Side-chain swaps in an antibody Fv against an IS110 family transposase

The target is an IS110 family transposase from Rhabdochlamydia.

Target sequence: MKHYIGLDVSMKRTFICVLNEQGKIVHEGSEKTDPDLLADDFSKRDFQEIVVGFESGCLSHYLVTGFRKRAIDPLCMDARKLSTILALKINKTDKNDARGIAEALRSGMYTSLISN

Starting Fv, with each chain numbered sequentially: VH: QVQLVQSGAEVKKPGASVKVSCKASGYISDNDRISWVRQAPGQGIEWMGWINLKSGDTNYAQKVQGRVTMTTDRSTSTAYMDLRSLRSDDTAVYYCARDVKPSGPYVYSPGSKYVWGQGTTVTVSS VL: DVVMTQSPLSLPVTLGQPASISCRSSQSLLDSRGFSDLNWFQQRPGQSPRRLIYKAFVRASGVPDRFSGSGSGTDFTLKISRVEAEDVGFYYCMQDLQDPYTFGGGTKVEIK

Here is the predicted structure of the unmutated complex.
Amino acid sequence: MKHYIGLDVSMKRTFICVLNEQGKIVHEGSEKTDPDLLADDFSKRDFQEIVVGFESGCLSHYLVTGFRKRAIDPLCMDARKLSTILALKINKTDKNDARGIAEALRSGMYTSLISN
Amino acid sequence: QVQLVQSGAEVKKPGASVKVSCKASGYISDNDRISWVRQAPGQGIEWMGWINLKSGDTNYAQKVQGRVTMTTDRSTSTAYMDLRSLRSDDTAVYYCARDVKPSGPYVYSPGSKYVWGQGTTVTVSS
Amino acid sequence: DVVMTQSPLSLPVTLGQPASISCRSSQSLLDSRGFSDLNWFQQRPGQSPRRLIYKAFVRASGVPDRFSGSGSGTDFTLKISRVEAEDVGFYYCMQDLQDPYTFGGGTKVEIK
């Protein structure tokens, strides 16, 4: 049971979309932009395996550092590559942005989207 | 929540064989493995091998290679460990433990799901 | 095979005092993402083992915060900040970086 967790990061809040392997949304929500609170949210749902990803930005180092303290190495994706995928499919709500990120993770293309 | 339930205690004579079962409840992914370990009375823990529940792939510890066969029944989510040509030093508690290996470099198990069965006592005596 | 060496083998402790157990591997346990595949298990008398710590430093769900793990690569430590009576039992380190999975020899924690 692999779950794909797309994070739409803002300065104060992060929107969360979780897809299962079949692309069904199993959770949507938001949490304060804090890696410990986000990781706690993931743990509440008893997921066996997760892939966590978000768009590169000013908070990337903060989130990557915090997630790694929880033994999670998140996918920090190149904004330009990800923007191309999101522009093809996305309504302009924060939930839709998180869904697009989760779908990019689920598609298996995440190794080609990694930000340097 | 995943639980592992093992078959009951066994008493065997030297030269016989024993087959221990380990039934997993809950969802089982393609990367789930059942590791088998044993612990002789008053001794440490010795790894015997693992089996992948989906593929049936195995890897046996060299010490028991040739005497052990691990199998699965995917329809019941049950793993089996068959140990042959039993000796008195095979007397131990046998544990199964669930192990999830990452399917890729960015795949993680939040909060760890490494779970042990309750143990199966195997006594080998003449 | 990766050899796991624990010390001490026996650790008598006073209730409420800290305890520390060392584990050393014969090879680095670092994976490709920089995490050490080192686990700590507790086995209380008459019970199956349970995981306390994984990836060298992360407490498993439901494990009290008096347990902590540290170290990386080849040298690892399990600490109990204030030993309680329920902490009596055996403690094992285990590497799951590569087959065969290997355990330390164990450390018996007992109240003196």

Every structure described here, and every gain, loss or absence of change, is a computational estimate rather than a measurement.

1. The first round makes the swap light F35T in CDR-L1, where the phenylalanine rests against target R68, A71 and D73. The swap is classed as sharply reducing predicted affinity, and the starting design remains the incumbent. The variant cannot be placed reliably on the target. Threonine is probably too short to cover the surface that the ring spans.

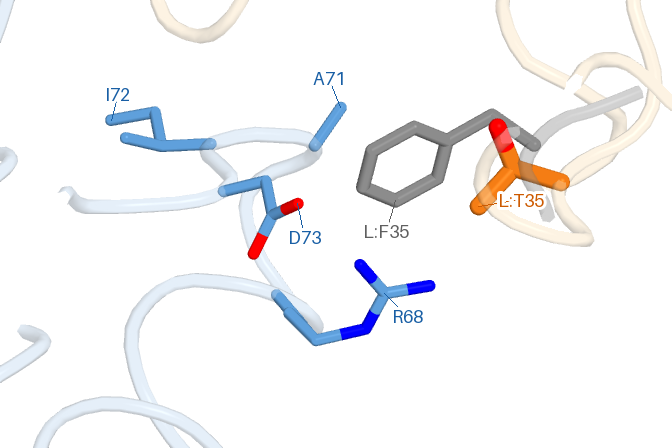
Light F35T, laid onto the earlier design's pose, is shown with target R68, A71, I72 and D73 (old side chain gray, new one orange, target residues blue). Each close-up shows one of several predicted models, with close polar atoms joined by dashes; a bond that most other predictions lack is treated as absent in the text.

2. Light R33Y, in the same loop, replaces an arginine that forms a salt bridge with target D73 and a backbone hydrogen bond to target R68. Set against the incumbent, the variant is predicted to be a much weaker binder. No dependable pose emerges. Tyrosine has no positive charge to pair with the aspartate, which may explain the loss.

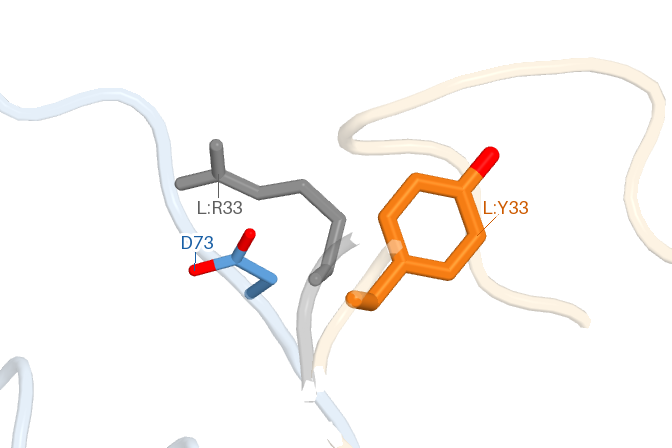
Light R33Y is shown with target D73.

3. Light V58R alters a CDR-L2 valine that only grazes target R70 and A71. On the predictions, this variant may well bind far less tightly than the incumbent. Its position on the target is uncertain, but a long cationic side chain would plausibly be unwelcome beside target R68, K69 and R70.

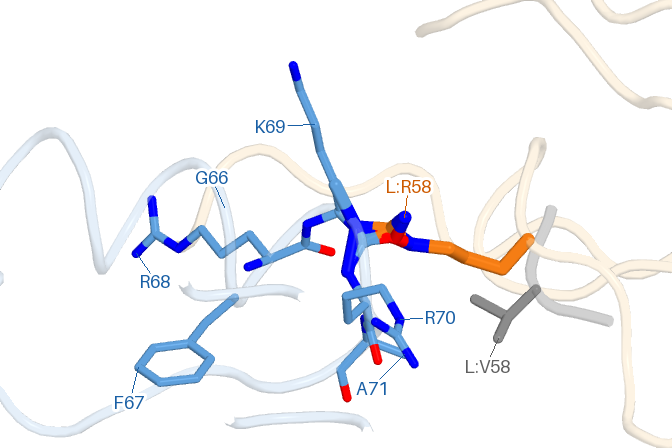
Light V58R is shown with target G66, F67, R68, K69, R70 and A71.

4. Light F35R puts arginine in place of the ring lying on target R68, A71 and D73. As modeled, it appears to impair binding severely. Again the complex has no trustworthy arrangement. Arginine has the reach that threonine lacks, so length alone seems a poor substitute for a flat, uncharged face.

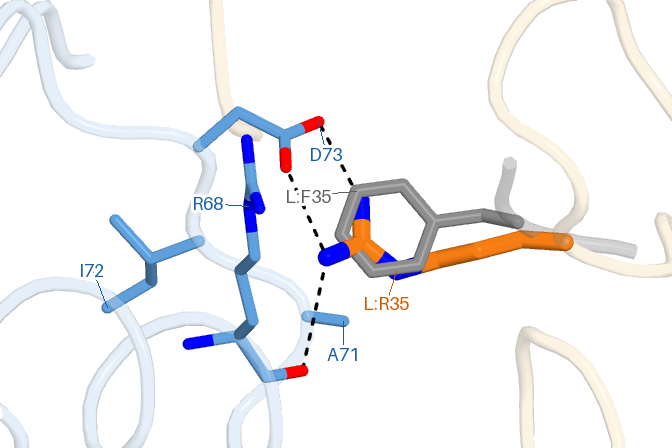
Light F35R is shown with target R68, A71, I72 and D73.

5. Heavy Y108R changes a CDR-H3 tyrosine whose main chain hydrogen-bonds to that of target I50 and whose ring meets target I72 and D73. The swap greatly weakens computed affinity, and the incumbent stands. With no credible pose to inspect, one can only infer that a flexible, charged side chain suits this partly hydrophobic patch poorly.

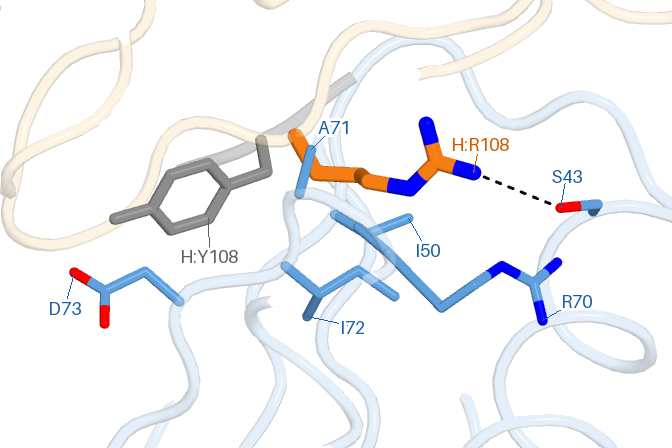
Heavy Y108R is shown with target S43, I50, R70, A71, I72 and D73.

6. Heavy Y106V concerns another CDR-H3 tyrosine, which lies across target D73, P74, L75 and I114. It is expected to weaken the complex and is not kept. The valine merely brushes target I50 and V51. Heavy P105 now meets target L75 and heavy Q1 hydrogen-bonds to target D46, but heavy S109 loses its hydrogen bond to the target Q48 backbone and heavy P110 leaves target I50. The loop seems to shift without recovering what the ring supplied.

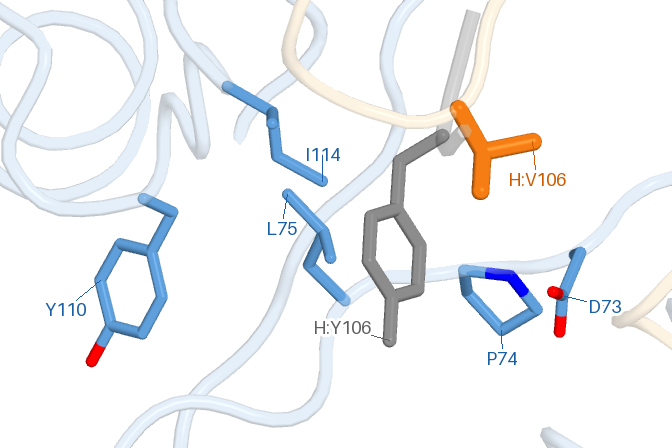
Heavy Y106V is shown with target D73, P74, L75, Y110 and I114.

7. Heavy V100T gives a hydroxyl to a CDR-H3 position in marginal contact with target E49. The prediction classes it as affinity-enhancing, and the variant becomes the incumbent. The threonine makes no persistent contact with the target, and the hydrogen bond from heavy S109 to the target Q48 backbone disappears. The contacts do not explain the gain.

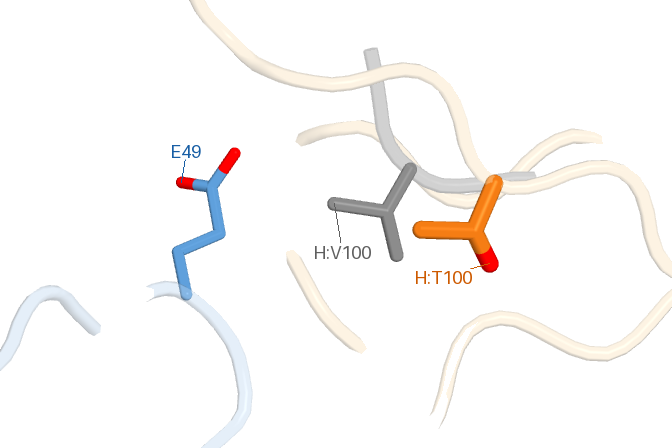
Heavy V100T is shown with target E49.

8. Heavy P110F replaces a CDR-H3 proline that rests on target I50. Compared with the incumbent, the variant is a stronger predicted binder, so the swap is carried forward alongside heavy V100T. The phenylalanine keeps target I50, reaches target F42, S43 and F47, and forms a main-chain hydrogen bond with target Q48. The ring probably fills a largely hydrophobic recess, while removing proline also frees a backbone NH for hydrogen bonding.

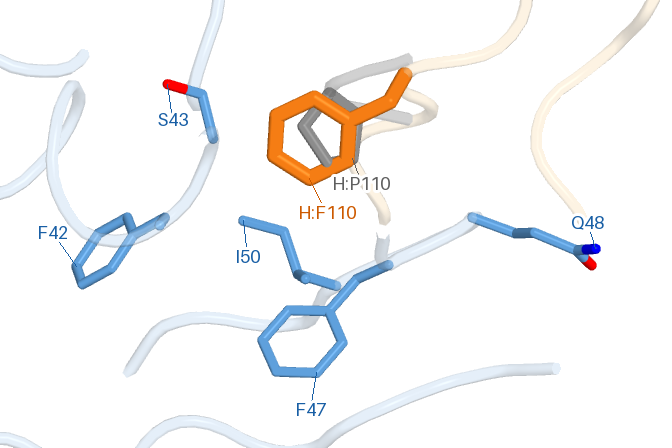
Heavy P110F is shown with target F42, S43, F47, Q48 and I50.

9. Heavy Y108I revisits the tyrosine that pairs with the target I50 backbone and, in the present incumbent, contacts target I50, A71 and I72. Taken alone, the swap may well loosen binding in the model, and it is dropped. Isoleucine retains the backbone bond and the contacts with both target isoleucines, but loses target A71. Together with the arginine result, this suggests that the site favors the breadth of an aromatic ring.

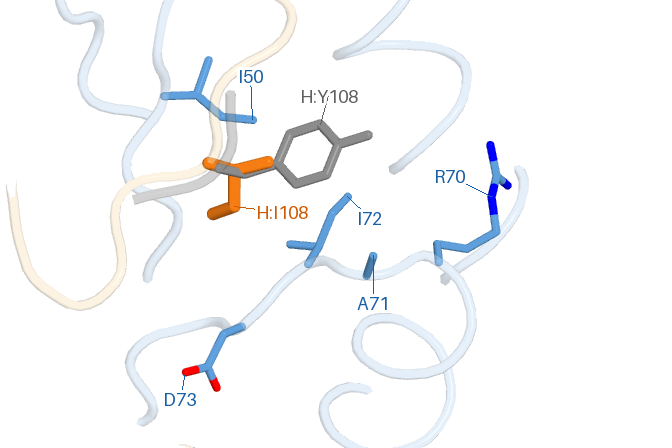
Heavy Y108I is shown with target I50, R70, A71, I72 and D73.

10. Heavy F110W enlarges the ring seated among target F42, S43, F47 and I50. The modeled effect is to impair binding, so phenylalanine stays. Tryptophan preserves the main-chain bond to target Q48 and the other contacts, except that with target F47. The larger indole may be unable to settle in the same way.

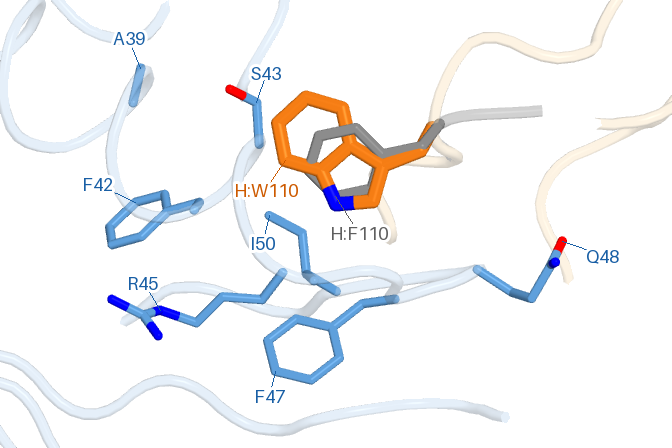
Heavy F110W is shown with target A39, F42, S43, R45, F47, Q48 and I50.

11. Heavy F110Y adds a hydroxyl to that same ring. This leaves predicted affinity about as it is, and the incumbent is retained. Tyrosine contacts target S43, F47 and I50 and keeps the bond to target Q48, although it no longer meets target F42. A six-membered ring appears to suffice, with no evident benefit from the hydroxyl.

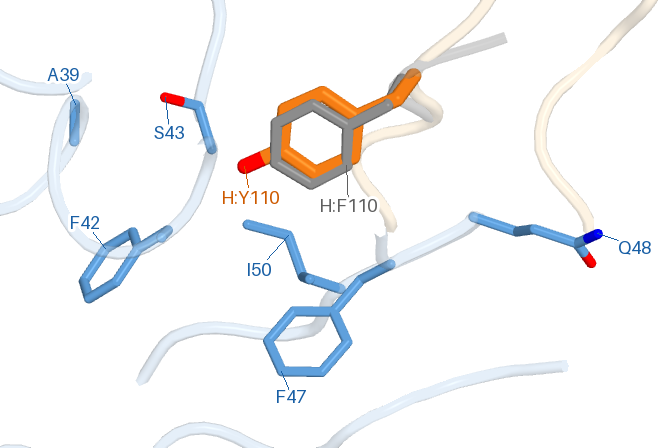
Heavy F110Y is shown with target A39, F42, S43, F47, Q48 and I50.

12. Heavy P102I replaces a CDR-H3 proline that scarcely contacts target E49. It is expected to weaken the complex substantially. Isoleucine is just as peripheral, but neighboring heavy S103 loses its side-chain and backbone hydrogen bonds to target E49, while light K55 and F57 gain contact with target A71. The proline may matter because it restrains the loop's shape.

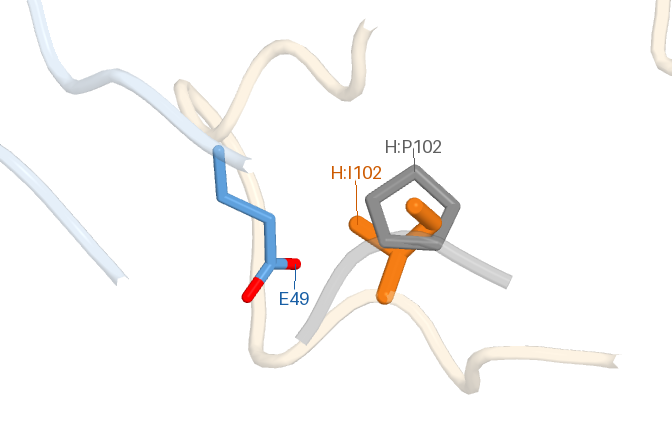
Heavy P102I is shown with target E49.

13. Heavy P102L tries leucine in place of this proline at the fringe of target E49. It is classed as strongly affinity-reducing in the prediction. Leucine does lie against target E49, and there are new contacts from heavy S109 to the target Q48 backbone, heavy F110 to target I72, and light K55 to target A71. However, heavy F110 loses target F47 and its main-chain bond with target Q48. A local gain thus seems to come at the cost of displacing the loop.

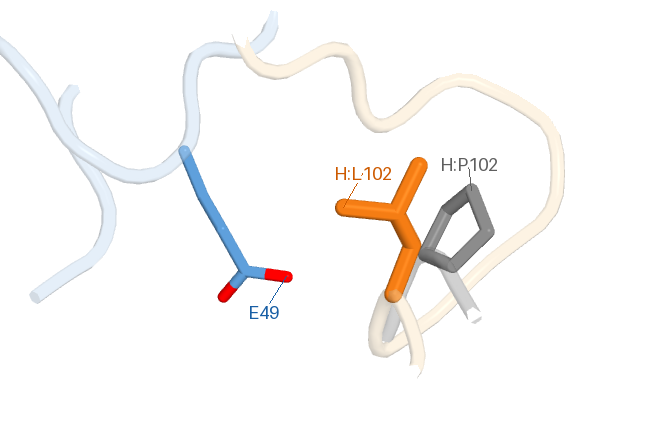
Heavy P102L is shown with target E49.

14. Heavy F110N puts a small polar amide where the ring contacts target F42, S43, F47 and I50. Beside the incumbent, the variant is computed to be a far weaker binder. Only the main-chain bond with target Q48 survives at this position. That bond is evidently insufficient, which points to the ring as the main source of the gain in round 8.

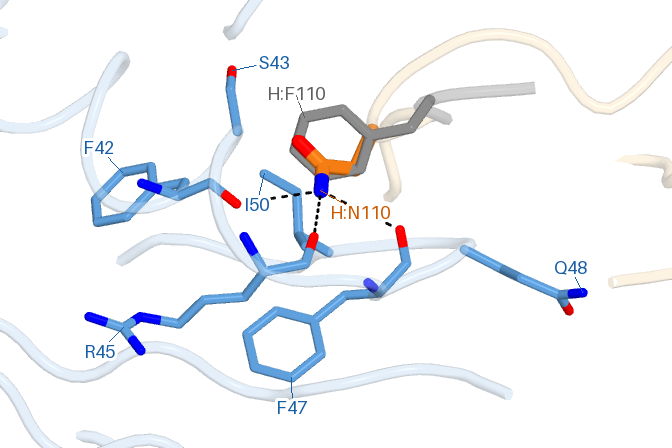
Heavy F110N is shown with target F42, S43, R45, F47, Q48 and I50.

15. Light F57Y modifies a CDR-L2 ring that leans on target K69. The model suggests that the variant may well bind about as tightly as the incumbent, which stays in place. Tyrosine keeps that contact and adds a hydrogen bond to the target R68 backbone. The bond may only repay the cost of taking the polar groups out of water.

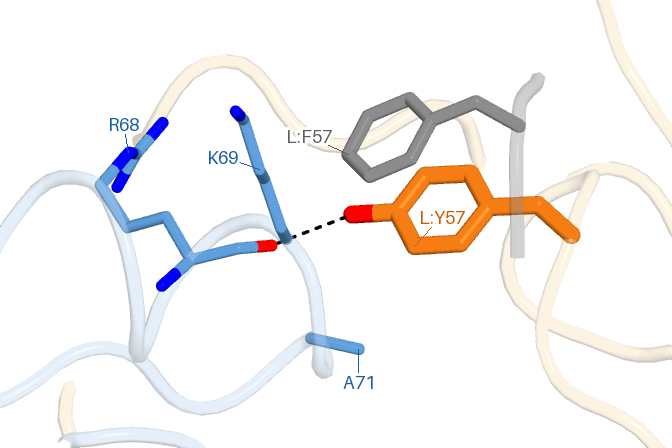
Light F57Y is shown with target R68, K69 and A71.

16. Light F35R is now made on the incumbent carrying heavy V100T and P110F, where the phenylalanine still covers target R68, A71 and D73. In the model it again impairs binding severely. This time a pose is available: the arginine contacts target R68 and A71 and hydrogen-bonds to their backbones, but loses target D73 and brings its charge close to that of target R68. Repulsion, added to the loss of the ring, probably outweighs the new bonds.

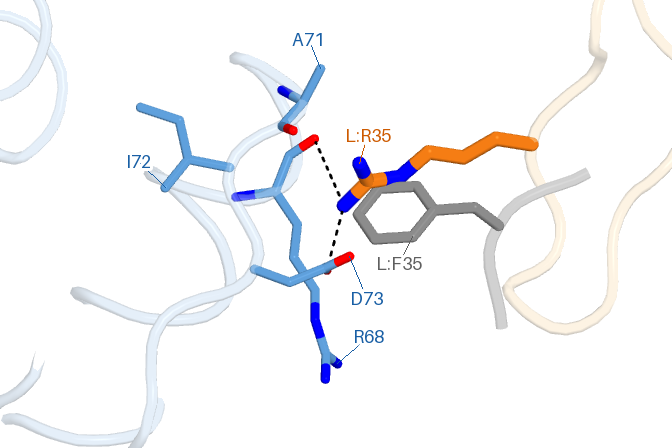
Light F35R is shown with target R68, A71, I72 and D73.

17. Heavy P102D introduces an acid at the proline that skirts target E49. Predicted affinity falls steeply, and the swap is discarded. Aspartate hardly meets target E49 either. Heavy V107 gains target K2, and heavy Y108 moves from target I50 and A71 to target D73, hydrogen-bonding to its backbone, while heavy Y106 loses target P74. Charge repulsion may contribute, but since isoleucine and leucine also fare badly, lost backbone restraint is the likelier shared cause.

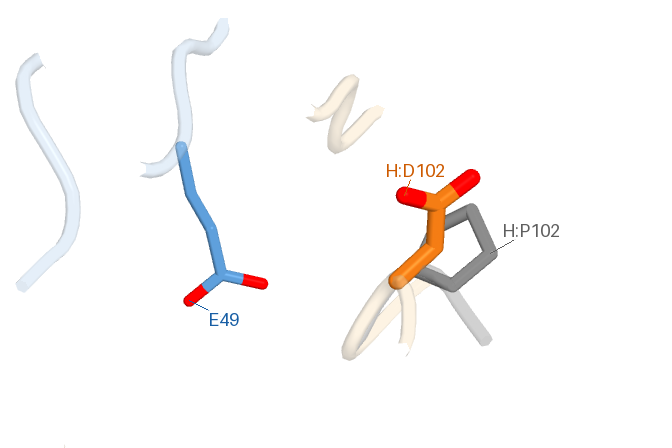
Heavy P102D is shown with target E49.

The best design overall is that of round 8, carrying heavy V100T and P110F. It is predicted to bind far better than the starting design, with moderate confidence in the modeled interface.

Final Fv: VH: QVQLVQSGAEVKKPGASVKVSCKASGYISDNDRISWVRQAPGQGIEWMGWINLKSGDTNYAQKVQGRVTMTTDRSTSTAYMDLRSLRSDDTAVYYCARDTKPSGPYVYSFGSKYVWGQGTTVTVSS VL: DVVMTQSPLSLPVTLGQPASISCRSSQSLLDSRGFSDLNWFQQRPGQSPRRLIYKAFVRASGVPDRFSGSGSGTDFTLKISRVEAEDVGFYYCMQDLQDPYTFGGGTKVEIK

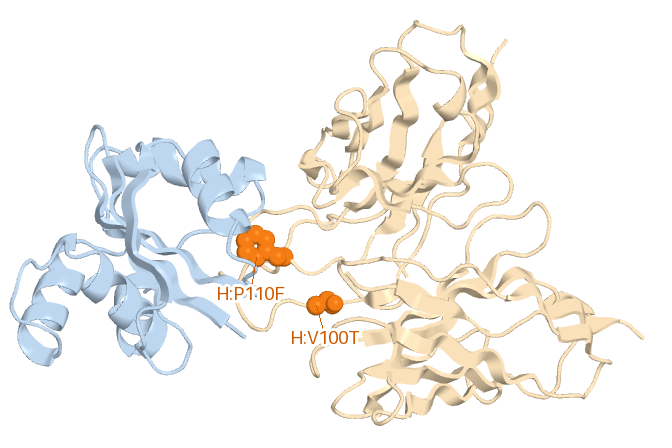
The final complex is shown with the target pale blue, the binder pale orange, and side chains that differ from the start as orange spheres.

For this target, the predictions favor a CDR-H3 that pairs its backbone with target Q48 and I50 and presents aromatic rings to the surrounding surface. Heavy position 110 is best served by phenylalanine or tyrosine, heavy 108 by tyrosine against target I50, A71 and I72, and heavy 106 by tyrosine against target D73, P74 and L75. Proline at heavy 102 appears to support this arrangement, including the hydrogen bonds from heavy S103 to target E49. Threonine is preferred to valine at heavy 100, for reasons that remain unclear.

On the light chain, the predictions favor arginine at 33 to pair with target D73, phenylalanine at 35 over target R68 and A71, and either phenylalanine or tyrosine at 57 against target K69. They argue against trading the interface rings for smaller or charged side chains, enlarging heavy 110 to tryptophan, replacing heavy P102, and adding positive charge at light 35 or 58 near the target's basic R68–R70 stretch.